Biochemist: The target is a PapB/FocB family fimbrial expression transcriptional regulator from Enterobacteriaceae.

Target sequence: MSSLLNGGKMFLHLRPGEVSDEMFYSLIDLSSIRSEKVVNALRDHFVESKRRVDVCSKYNVNPGYLSIKIKELQGINSKAINYYQHYNQKMGVTKIS

Starting antibody Fv, with heavy (HC) and light (LC) chains each numbered sequentially: VH: QVQLQESGPGLVAPSQSLSITCTVSGFSLTYYSVNWVRQPPGKGLEWLGMILPLGITEYNSALKSRLSISKDNSKSQVFLKMNSLHTDDTARYYCARGRIRRMDYWGQGTTLTVSS VL: DIVLTQSPASLSASVGETVTITCRASGNVDNFLAWYQQKQGKSPQLLVYSASNLADGVPSRFSGSGSGTQYSLKINSLQPEDFGSYYCQHDSTYPYTFGGGTKLEIK

Predicted structure:
């Protein structure tokens, strides 16, 4: 997970090349994605920083479909960060690691 | 080449705790989740819970208060712990590799008998 | 929790016959349904995922279908190695649950 504190805000966006394998495959398992070729395309994008056009060509994945699944992973990540922020504000939670 | 192998105590008295280890090879716990499933003698399959690559866990609702799943990626091991055992917990316990929510490779299972 | 009801619980059939096993969910599982085969004394093996996709190495005589709350596994031209127990399982929400199983026996 990539986060950036600036003026007290956390960055809630997955950036290409900045997602670890552990984070990526956890996001995949929380998603509706069931196609191995789509997983491979998304991994090359989020973990290896490959461009969308290149991963779609390499794995024969429809670009519109890939965009929908990228948005799904971004949504999962955003919900997790929002829950973490809410929990810290209310409960005084020990560090998540 | 993908293998999962469960090891546990075999026989345990009621009210004690269970600890079962799943040792994996041929894949990395960085890329795959691991599920725990049990099967009482002559009965069907029951999902117990899972651990994601990042370490997040999910549990069977009825058993959640008694279960704990953890792992050690460097040892290629996943651990199932269950407290306050009952004779109804007698079963064969499996670990299974998961990705995209599929359980595609299973261990052979290990039998736990809970009796006095 | 979603409850999966399999039918029939037990089924006898001859080699060469075609059989169908059904799985009804207590709520919509949106095709996030799998089928597993378990032979006597062995671990379960994945047959079908996402309602209709065959797992690697599974013979084409197996097919899955359905949507919403109603799903089926069809086995065409039964072979001796197909006898055993079959379980449906959903992965639509946590917790995952299995159906009660269907035992397929030689007539």
């Amino acid at each position: 997970m990539s986060s950036l504190l600036n003026g007290g805000k956390m960055f809630l966006h997955l950036r290409p090349g900045e997602v670890s394998d552990e984070m990526f495959y956890s996001l995949i398992d929380l998603s509706s994605i069931r196609s191995e070729k789509v997983v491979n395309a998304l991994r090359d994008h989020f973990v290896e920083s490959k461009r969308r056009v290149d991963v779609c060509s390499k794995y024969n994945v429809n670009p519109g479909y890939l965009s929908i699944k990228i948005k799904e992973l971004q949504g999962i990540n955003s919900k997790a960060i929002n829950y973490y922020q809410h929990y810290n504000q209310k409960m005084g939670v020990t560090k998540i690691s | 080449q993908v293998q999962l192998q469960e090891s546990g105590p075999g026989l345990v008295a009621p009210s004690q705790s269970l600890s079962i280890t799943c040792t994996v090879s041929g894949f990395s716990l960085t890329y795959y989740s691991v599920n725990w499933v049990r099967q009482p003698p002559g009965k069907g399959l029951e999902w117990l819970g899972m651990i994601l690559p990042l370490g997040i866990t999910e549990y069977n609702s009825a058993l959640k208060s008694r279960l704990s799943i953890s792992k050690d990626n460097s040892k290629s091991q996943v651990f199932l712990k269950m407290n306050s055992l009952h004779t109804d917990d007698t079963a064969r316990y499996y670990c299974a590799r998961g990705r995209i929510r599929r359980m595609d490779y299973w261990g052979q299972g290990t039998t736990l008998t809970v009796s006095s | 929790d979603i409850v999966l009801t399999q039918s029939p619980a037990s089924l006898s059939a001859s080699v060469g016959e075609t059989v169908t096993i059904t799985c009804r969910a207590s709520g919509n599982v949106d095709n996030f349904l799998a089928w597993y085969q378990q032979k006597q004394g062995k671990s379960p093996q994945l047959l079908v995922y996402s309602a209709s996709n065959l797992a690697d190495g599974v013979p084409s005589r197996f097919s899955g279908s359905g949507s919403g709350t109603q799903y089926s596994l069809k086995i065409n031209s039964l072979q001796p190695e197909d006898f055993g127990s079959y379980y449906c399982q959903h992965d639509s929400t946590y917790p995952y649950t299995f159906g009660g199983g269907t035992k397929l026996e030689i007539k």

Structural biologist: However plausible they seem, the structures and binding effects here are predictions, not measurements.

Biochemist: Is binding lost with HC S33Q in CDR-H1 and HC L52F in CDR-H2?

Structural biologist: Yes, predicted binding declines. HC S33 hydrogen-bonds to target D29, and HC L52 rests against target D29 and L30. The variant has no reliable pose. Both replacements are larger, so crowding is possible, but I can't separate their effects.

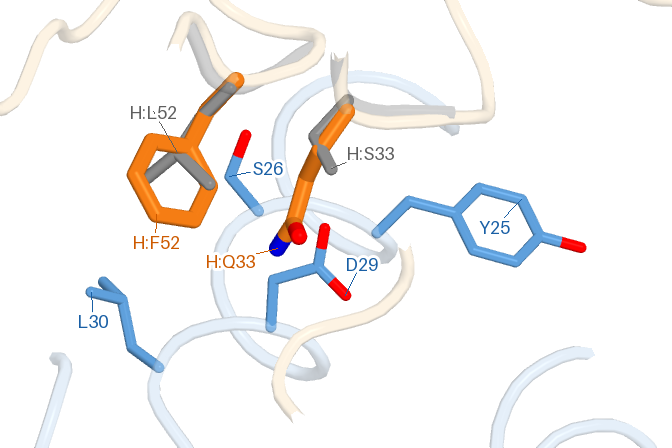
HC S33Q and L52F overlaid on the parent's pose near target Y25, S26, D29 and L30, with old side chains gray, new ones orange and target residues blue. Here and below, any dashes link polar atoms that lie close in one sampled model; the text counts only contacts that most of the models share.

Biochemist: If the binder carried HC L52Y alone, would it bind more strongly?

Structural biologist: No, it is predicted to weaken instead, again without a dependable pose. A rigid aromatic ring may not fit where leucine meets target D29 and L30. The parent sequence stays unchanged.

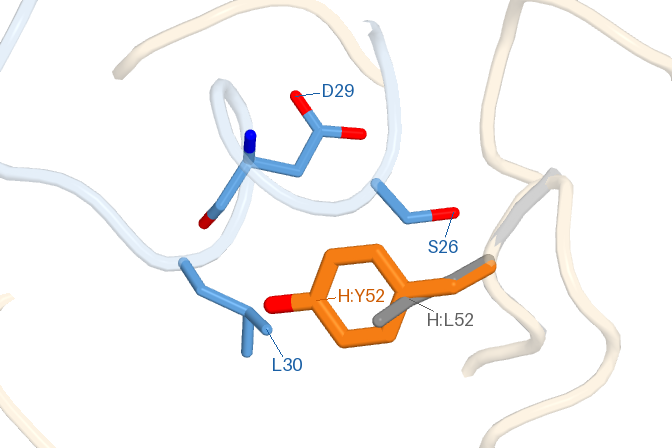
HC L52Y overlaid on the parent's pose, beside target S26, D29 and L30.

Biochemist: What do HC Y31R in CDR-H1 and LC F32H in CDR-L1 do to binding?

Structural biologist: They greatly strengthen predicted binding, and both enter the parent sequence. HC R31 keeps the tyrosine's packing against target D21 and Y25 and adds a salt bridge to D21, despite lying near the target's positive R43. LC H32 retains the phenylalanine's contact with target R34 but gives up S32.

Elsewhere, HC R102 gains a salt bridge to target E36, while HC R99 leaves target Y25, HC I100 loses its backbone hydrogen bond to target D29, and HC R101 loses its bond to the backbone of target L30. Better charge pairing may outweigh those losses, though neither mutation can take sole credit.

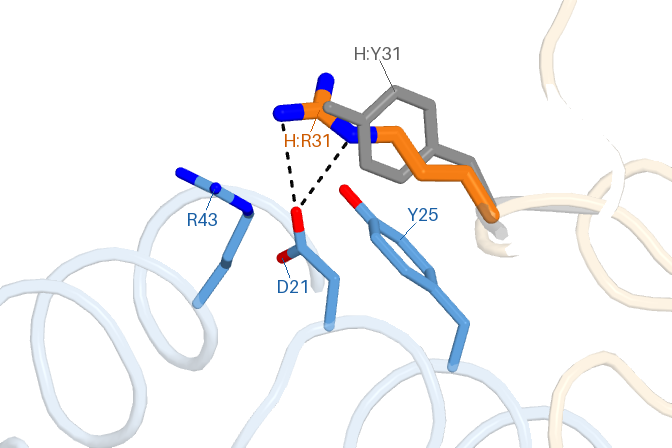
HC Y31R with target D21, Y25 and R43.

Biochemist: Which direction does affinity move with HC L52R?

Structural biologist: Sharply downward, in the prediction. HC L52 now lies against target S26, D29 and L30, and no credible pose emerges with arginine. Although D29 offers an opposite charge, this spot seems to suit a compact, nonpolar side chain.

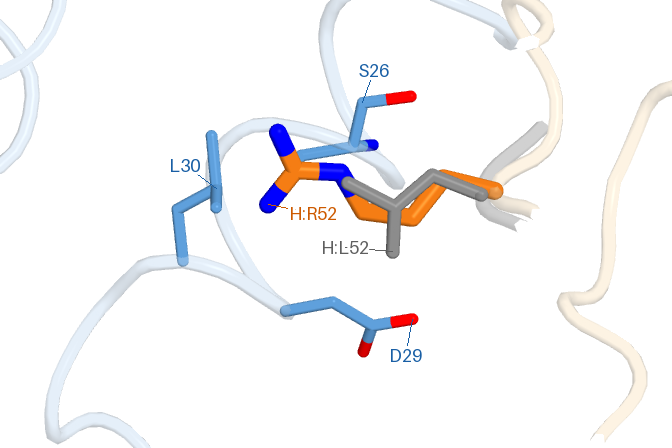
HC L52R superimposed on the parent's pose, with target S26, D29 and L30.

Biochemist: Is binding lost with HC L54W, also in CDR-H2?

Structural biologist: Yes, predicted binding falls steeply. HC L54 nestles against E22, M23 and S26 on a target helix, and its backbone hydrogen-bonds to S26. Tryptophan is hydrophobic too, but may be too bulky, and the variant's placement is uncertain.

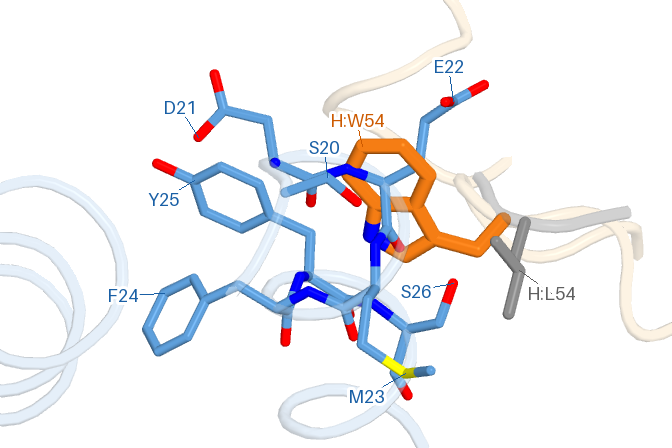
HC L54W overlaid on the parent's pose, alongside target residues S20 through S26.

Biochemist: Would the neighboring mutation HC P53Y make binding stronger?

Structural biologist: No, it is expected to weaken considerably. The proline fits against target E22, Y25 and S26, whereas tyrosine yields no trustworthy pose. Proline's small ring restrains the backbone, so replacing it could disturb both the packing and the loop's shape.

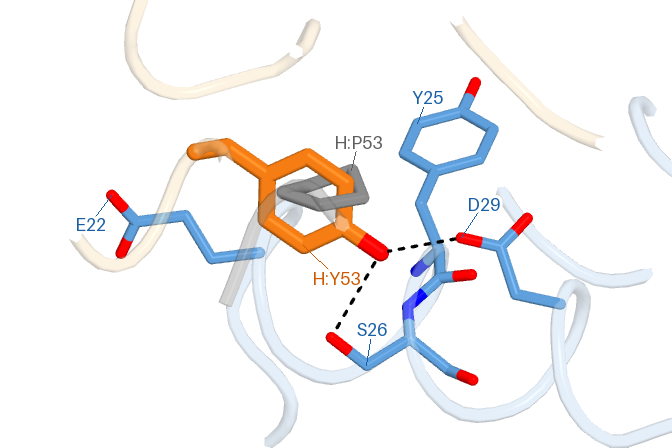
HC P53Y with target E22, Y25, S26 and D29.

Biochemist: What does HC L52D do to binding?

Structural biologist: It severely weakens computed binding. Leucine's contacts with target S26, D29 and L30 disappear, and the binder adopts another pose in which the aspartate only grazes target S35 and E36. Losing nonpolar surface and bringing a negative charge near D29 probably both disfavor the original arrangement.

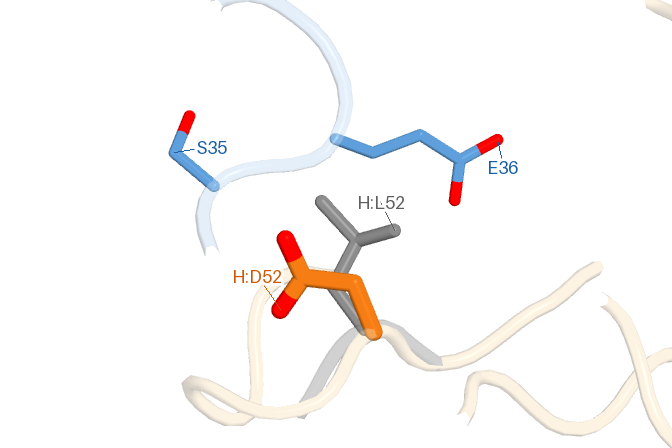
HC L52D near target S35 and E36, with the parent binder laid onto the variant's pose.

Biochemist: Which way does affinity move with LC Y94F in CDR-L3?

Structural biologist: Upward, as modelled, so this becomes the parent sequence. The tyrosine hydrogen-bonds to the backbone of target D29, while phenylalanine, lacking the hydroxyl, just brushes target D29 and L30. The contacts don't explain the gain, but that hydrogen bond appears dispensable.

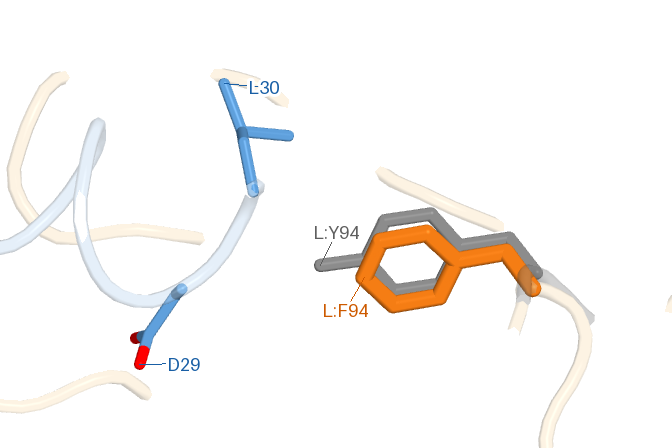
LC Y94F beside target D29 and L30.

Biochemist: Is binding lost with HC L54N plus HC R101F in CDR-H3?

Structural biologist: Yes, predicted binding drops heavily, with no convincing pose. HC L54 normally packs against target E22 and M23. HC R101 hydrogen-bonds to the backbone of target D29 and lies against target R34, despite their like charges. Asparagine sacrifices hydrophobic surface and phenylalanine's side chain cannot make that bond, so either could be responsible.

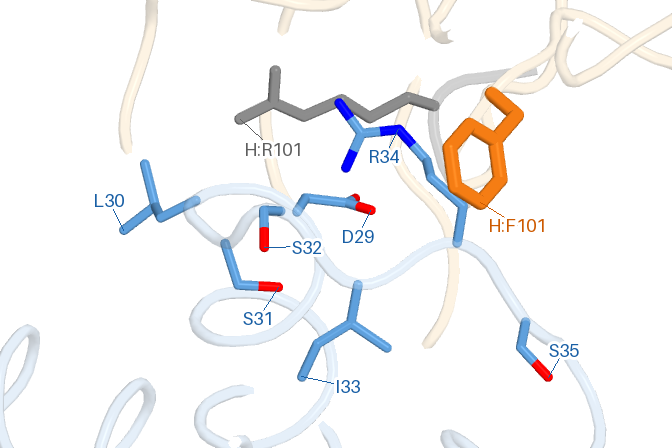
HC R101F overlaid on the parent's pose, with target residues D29 through S35.

Biochemist: If the binder carried HC R101F with LC D91T in CDR-L3, would binding get stronger?

Structural biologist: No, it is predicted to become much weaker, and the pose is unresolved. LC D91 holds R34, in a target loop, through a salt bridge and a backbone hydrogen bond. Threonine cannot supply the charge. That loss could matter, but HC R101 is replaced too, so the cause remains ambiguous.

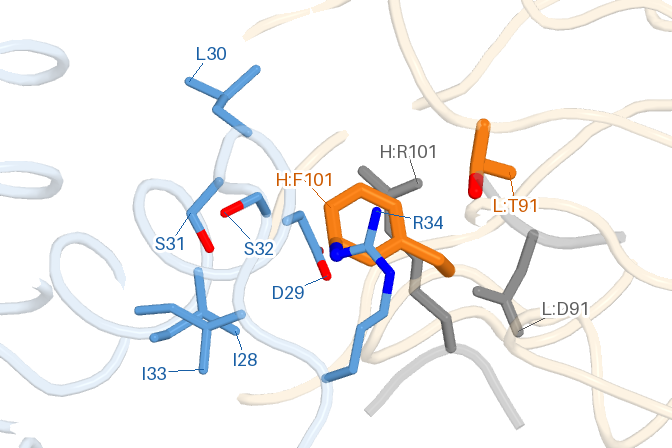
HC R101F and LC D91T with target residues I28 through R34.

Biochemist: What do HC G98S in CDR-H3 and LC S92D in CDR-L3 do to binding?

Structural biologist: They strengthen predicted binding, and both are carried forward. HC G98 has no consistent target contact, and serine only skims target D29. LC position 92 lightly touches target R34 before and after. Meanwhile, HC R99 regains its packing on target Y25, and HC I100 its backbone hydrogen bond to D29. Serine might steady the loop and aspartate might attract R34 from a distance, but their contributions aren't isolated.

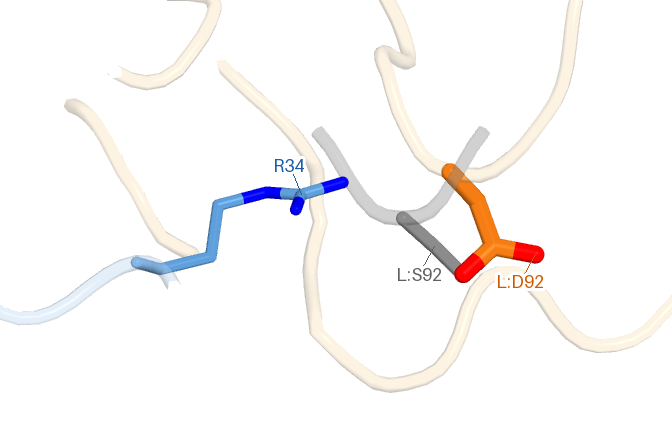
LC S92D near target R34.

Biochemist: Which direction does affinity move with HC S33R?

Structural biologist: Far downward, by prediction. Serine's hydrogen bond to target D29 gives way to a complex that can't be placed with confidence. Arginine could in principle pair with D29, but together with the earlier glutamine variant, this suggests there is room only for a short side chain.

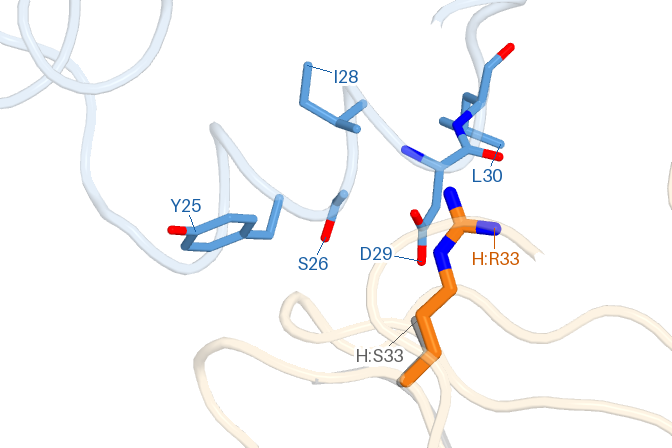
HC S33R superimposed on the parent's pose, among target Y25, S26, I28, D29 and L30.

Biochemist: Is binding lost with HC R102K in CDR-H3?

Structural biologist: No, predicted binding is about preserved. Lysine keeps the salt bridge to target E36 but loses arginine's hydrogen bond to the backbone of target R34, and HC I100 slips off target V39. Positive charge may be what counts here. With no clear gain, the parent sequence keeps arginine.

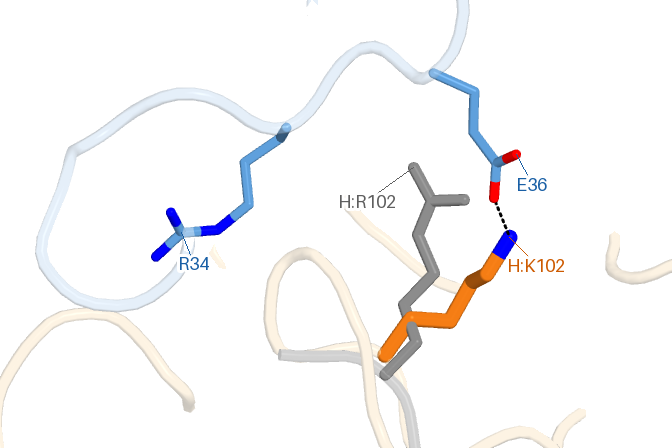
HC R102K with target R34 and E36.

Biochemist: Would HC L54T together with HC R101W make binding stronger?

Structural biologist: No, computed binding weakens markedly, and no reliable pose remains. Threonine offers less nonpolar surface than leucine to target E22 and M23. Tryptophan may fail to reproduce arginine's bond to the backbone of target D29 or its fit against R34. This pair alone can't apportion the loss.

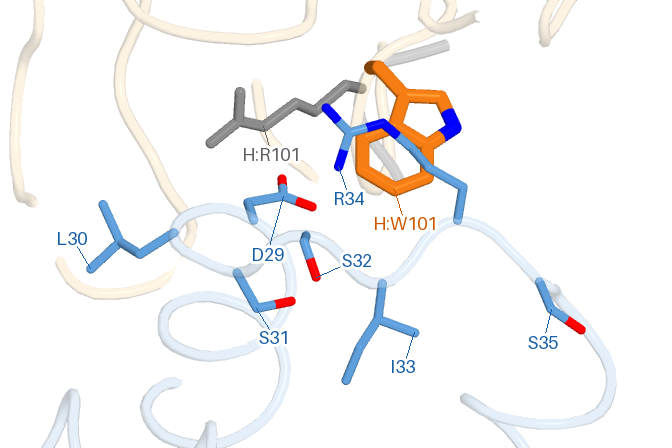
HC R101W overlaid on the parent's pose, beside target residues D29 through S35.

Biochemist: What does HC L52Q do to binding?

Structural biologist: It greatly weakens predicted binding. The binder shifts, and instead of leucine's site at target S26, D29 and L30, glutamine lies against target E36 and hydrogen-bonds to its backbone. Glutamine is close to leucine in size, which suggests that nonpolar character matters as well as fit.

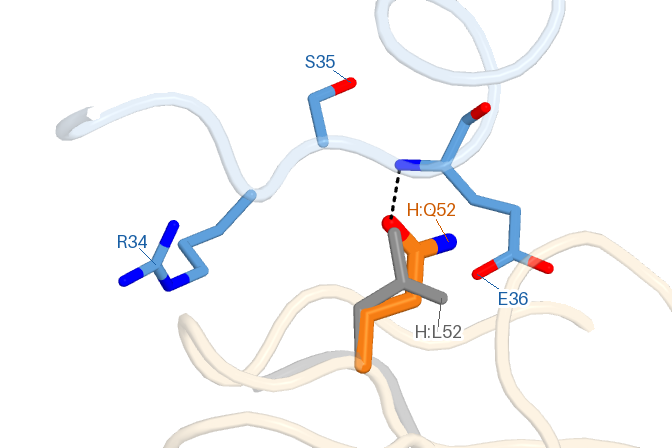
HC L52Q near target R34, S35 and E36, with the parent binder laid onto the variant's pose.

Biochemist: Which way does affinity move with HC L54T alone?

Structural biologist: Steeply downward in the model. Leucine's packing on target E22 and M23 and its backbone bond to S26 vanish, and threonine meets target R34 in a different pose. This position seems to need leucine's reach and shape. The mutation is damaging enough alone that the previous pairing tells us little about HC R101W.

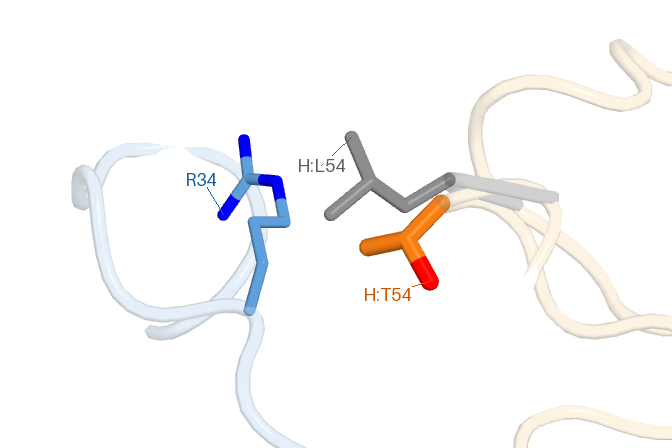
HC L54T beside target R34, with the parent binder laid onto the variant's pose.

Biochemist: Is binding lost with HC P53S and HC I56D, both in CDR-H2?

Structural biologist: Yes, predicted binding declines sharply, leaving the pose uncertain. HC P53 sits against target E22, Y25 and S26, while HC I56 makes only glancing contact with target L30. Serine may loosen the loop, and aspartate may be unwelcome beside a hydrophobic residue, but I can't tell which dominates.

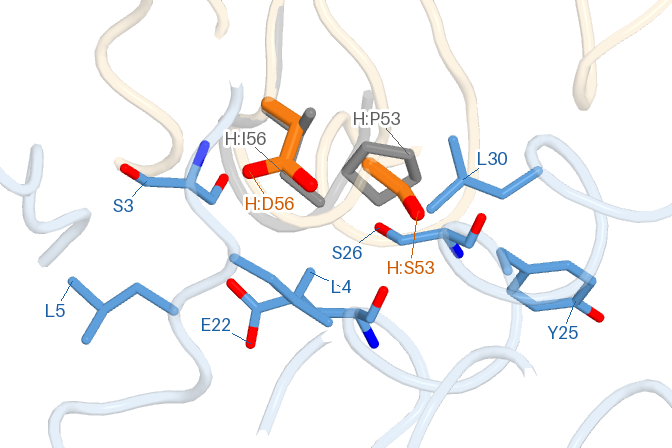
HC P53S and I56D overlaid on the parent's pose, with target S3, L4, L5, E22, Y25, S26 and L30.

Biochemist: Which design comes out best overall?

Structural biologist: The one carrying HC Y31R and G98S with LC F32H, S92D and Y94F. It is predicted to bind far better than the starting design, with moderate confidence in its interface.

Final sequence: VH: QVQLQESGPGLVAPSQSLSITCTVSGFSLTRYSVNWVRQPPGKGLEWLGMILPLGITEYNSALKSRLSISKDNSKSQVFLKMNSLHTDDTARYYCARSRIRRMDYWGQGTTLTVSS VL: DIVLTQSPASLSASVGETVTITCRASGNVDNHLAWYQQKQGKSPQLLVYSASNLADGVPSRFSGSGSGTQYSLKINSLQPEDFGSYYCQHDDTFPYTFGGGTKLEIK

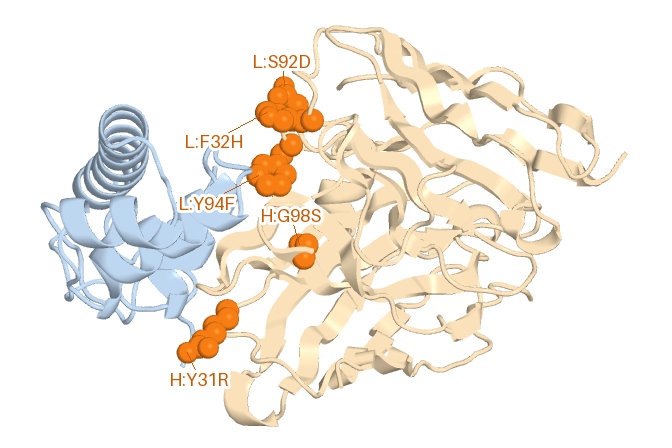
The whole final complex, with the target pale blue, the binder pale orange and side chains that differ from the start as orange spheres.

Biochemist: What does this target want from a binder?

Structural biologist: The predictions favor a close fit along the target helix from E22 to L30, using compact, nonpolar HC L52, P53 and L54, with short, polar HC S33 bonding to target D29. HC T30 and framework residue HC N73 add hydrogen bonds to target E22.

Around that patch, they favor complementary charges: HC R31 for target D21, arginine or lysine at HC 102 for target E36, and LC D91 for target R34. HC R99 rests on target Y25, HC I100 packs against target R34, E36 and V39, and HC R101 and LC H32 also contact R34. At LC 94, phenylalanine is preferred to tyrosine.

They argue against long side chains at HC 33, against aromatic, polar or charged replacements at HC 52 and 54, and against replacing HC P53. HC R101 and LC D91 are prudent to keep, although neither is varied alone. Above all, avoid forcing a charge into the tightly packed patch just because target D29 is nearby.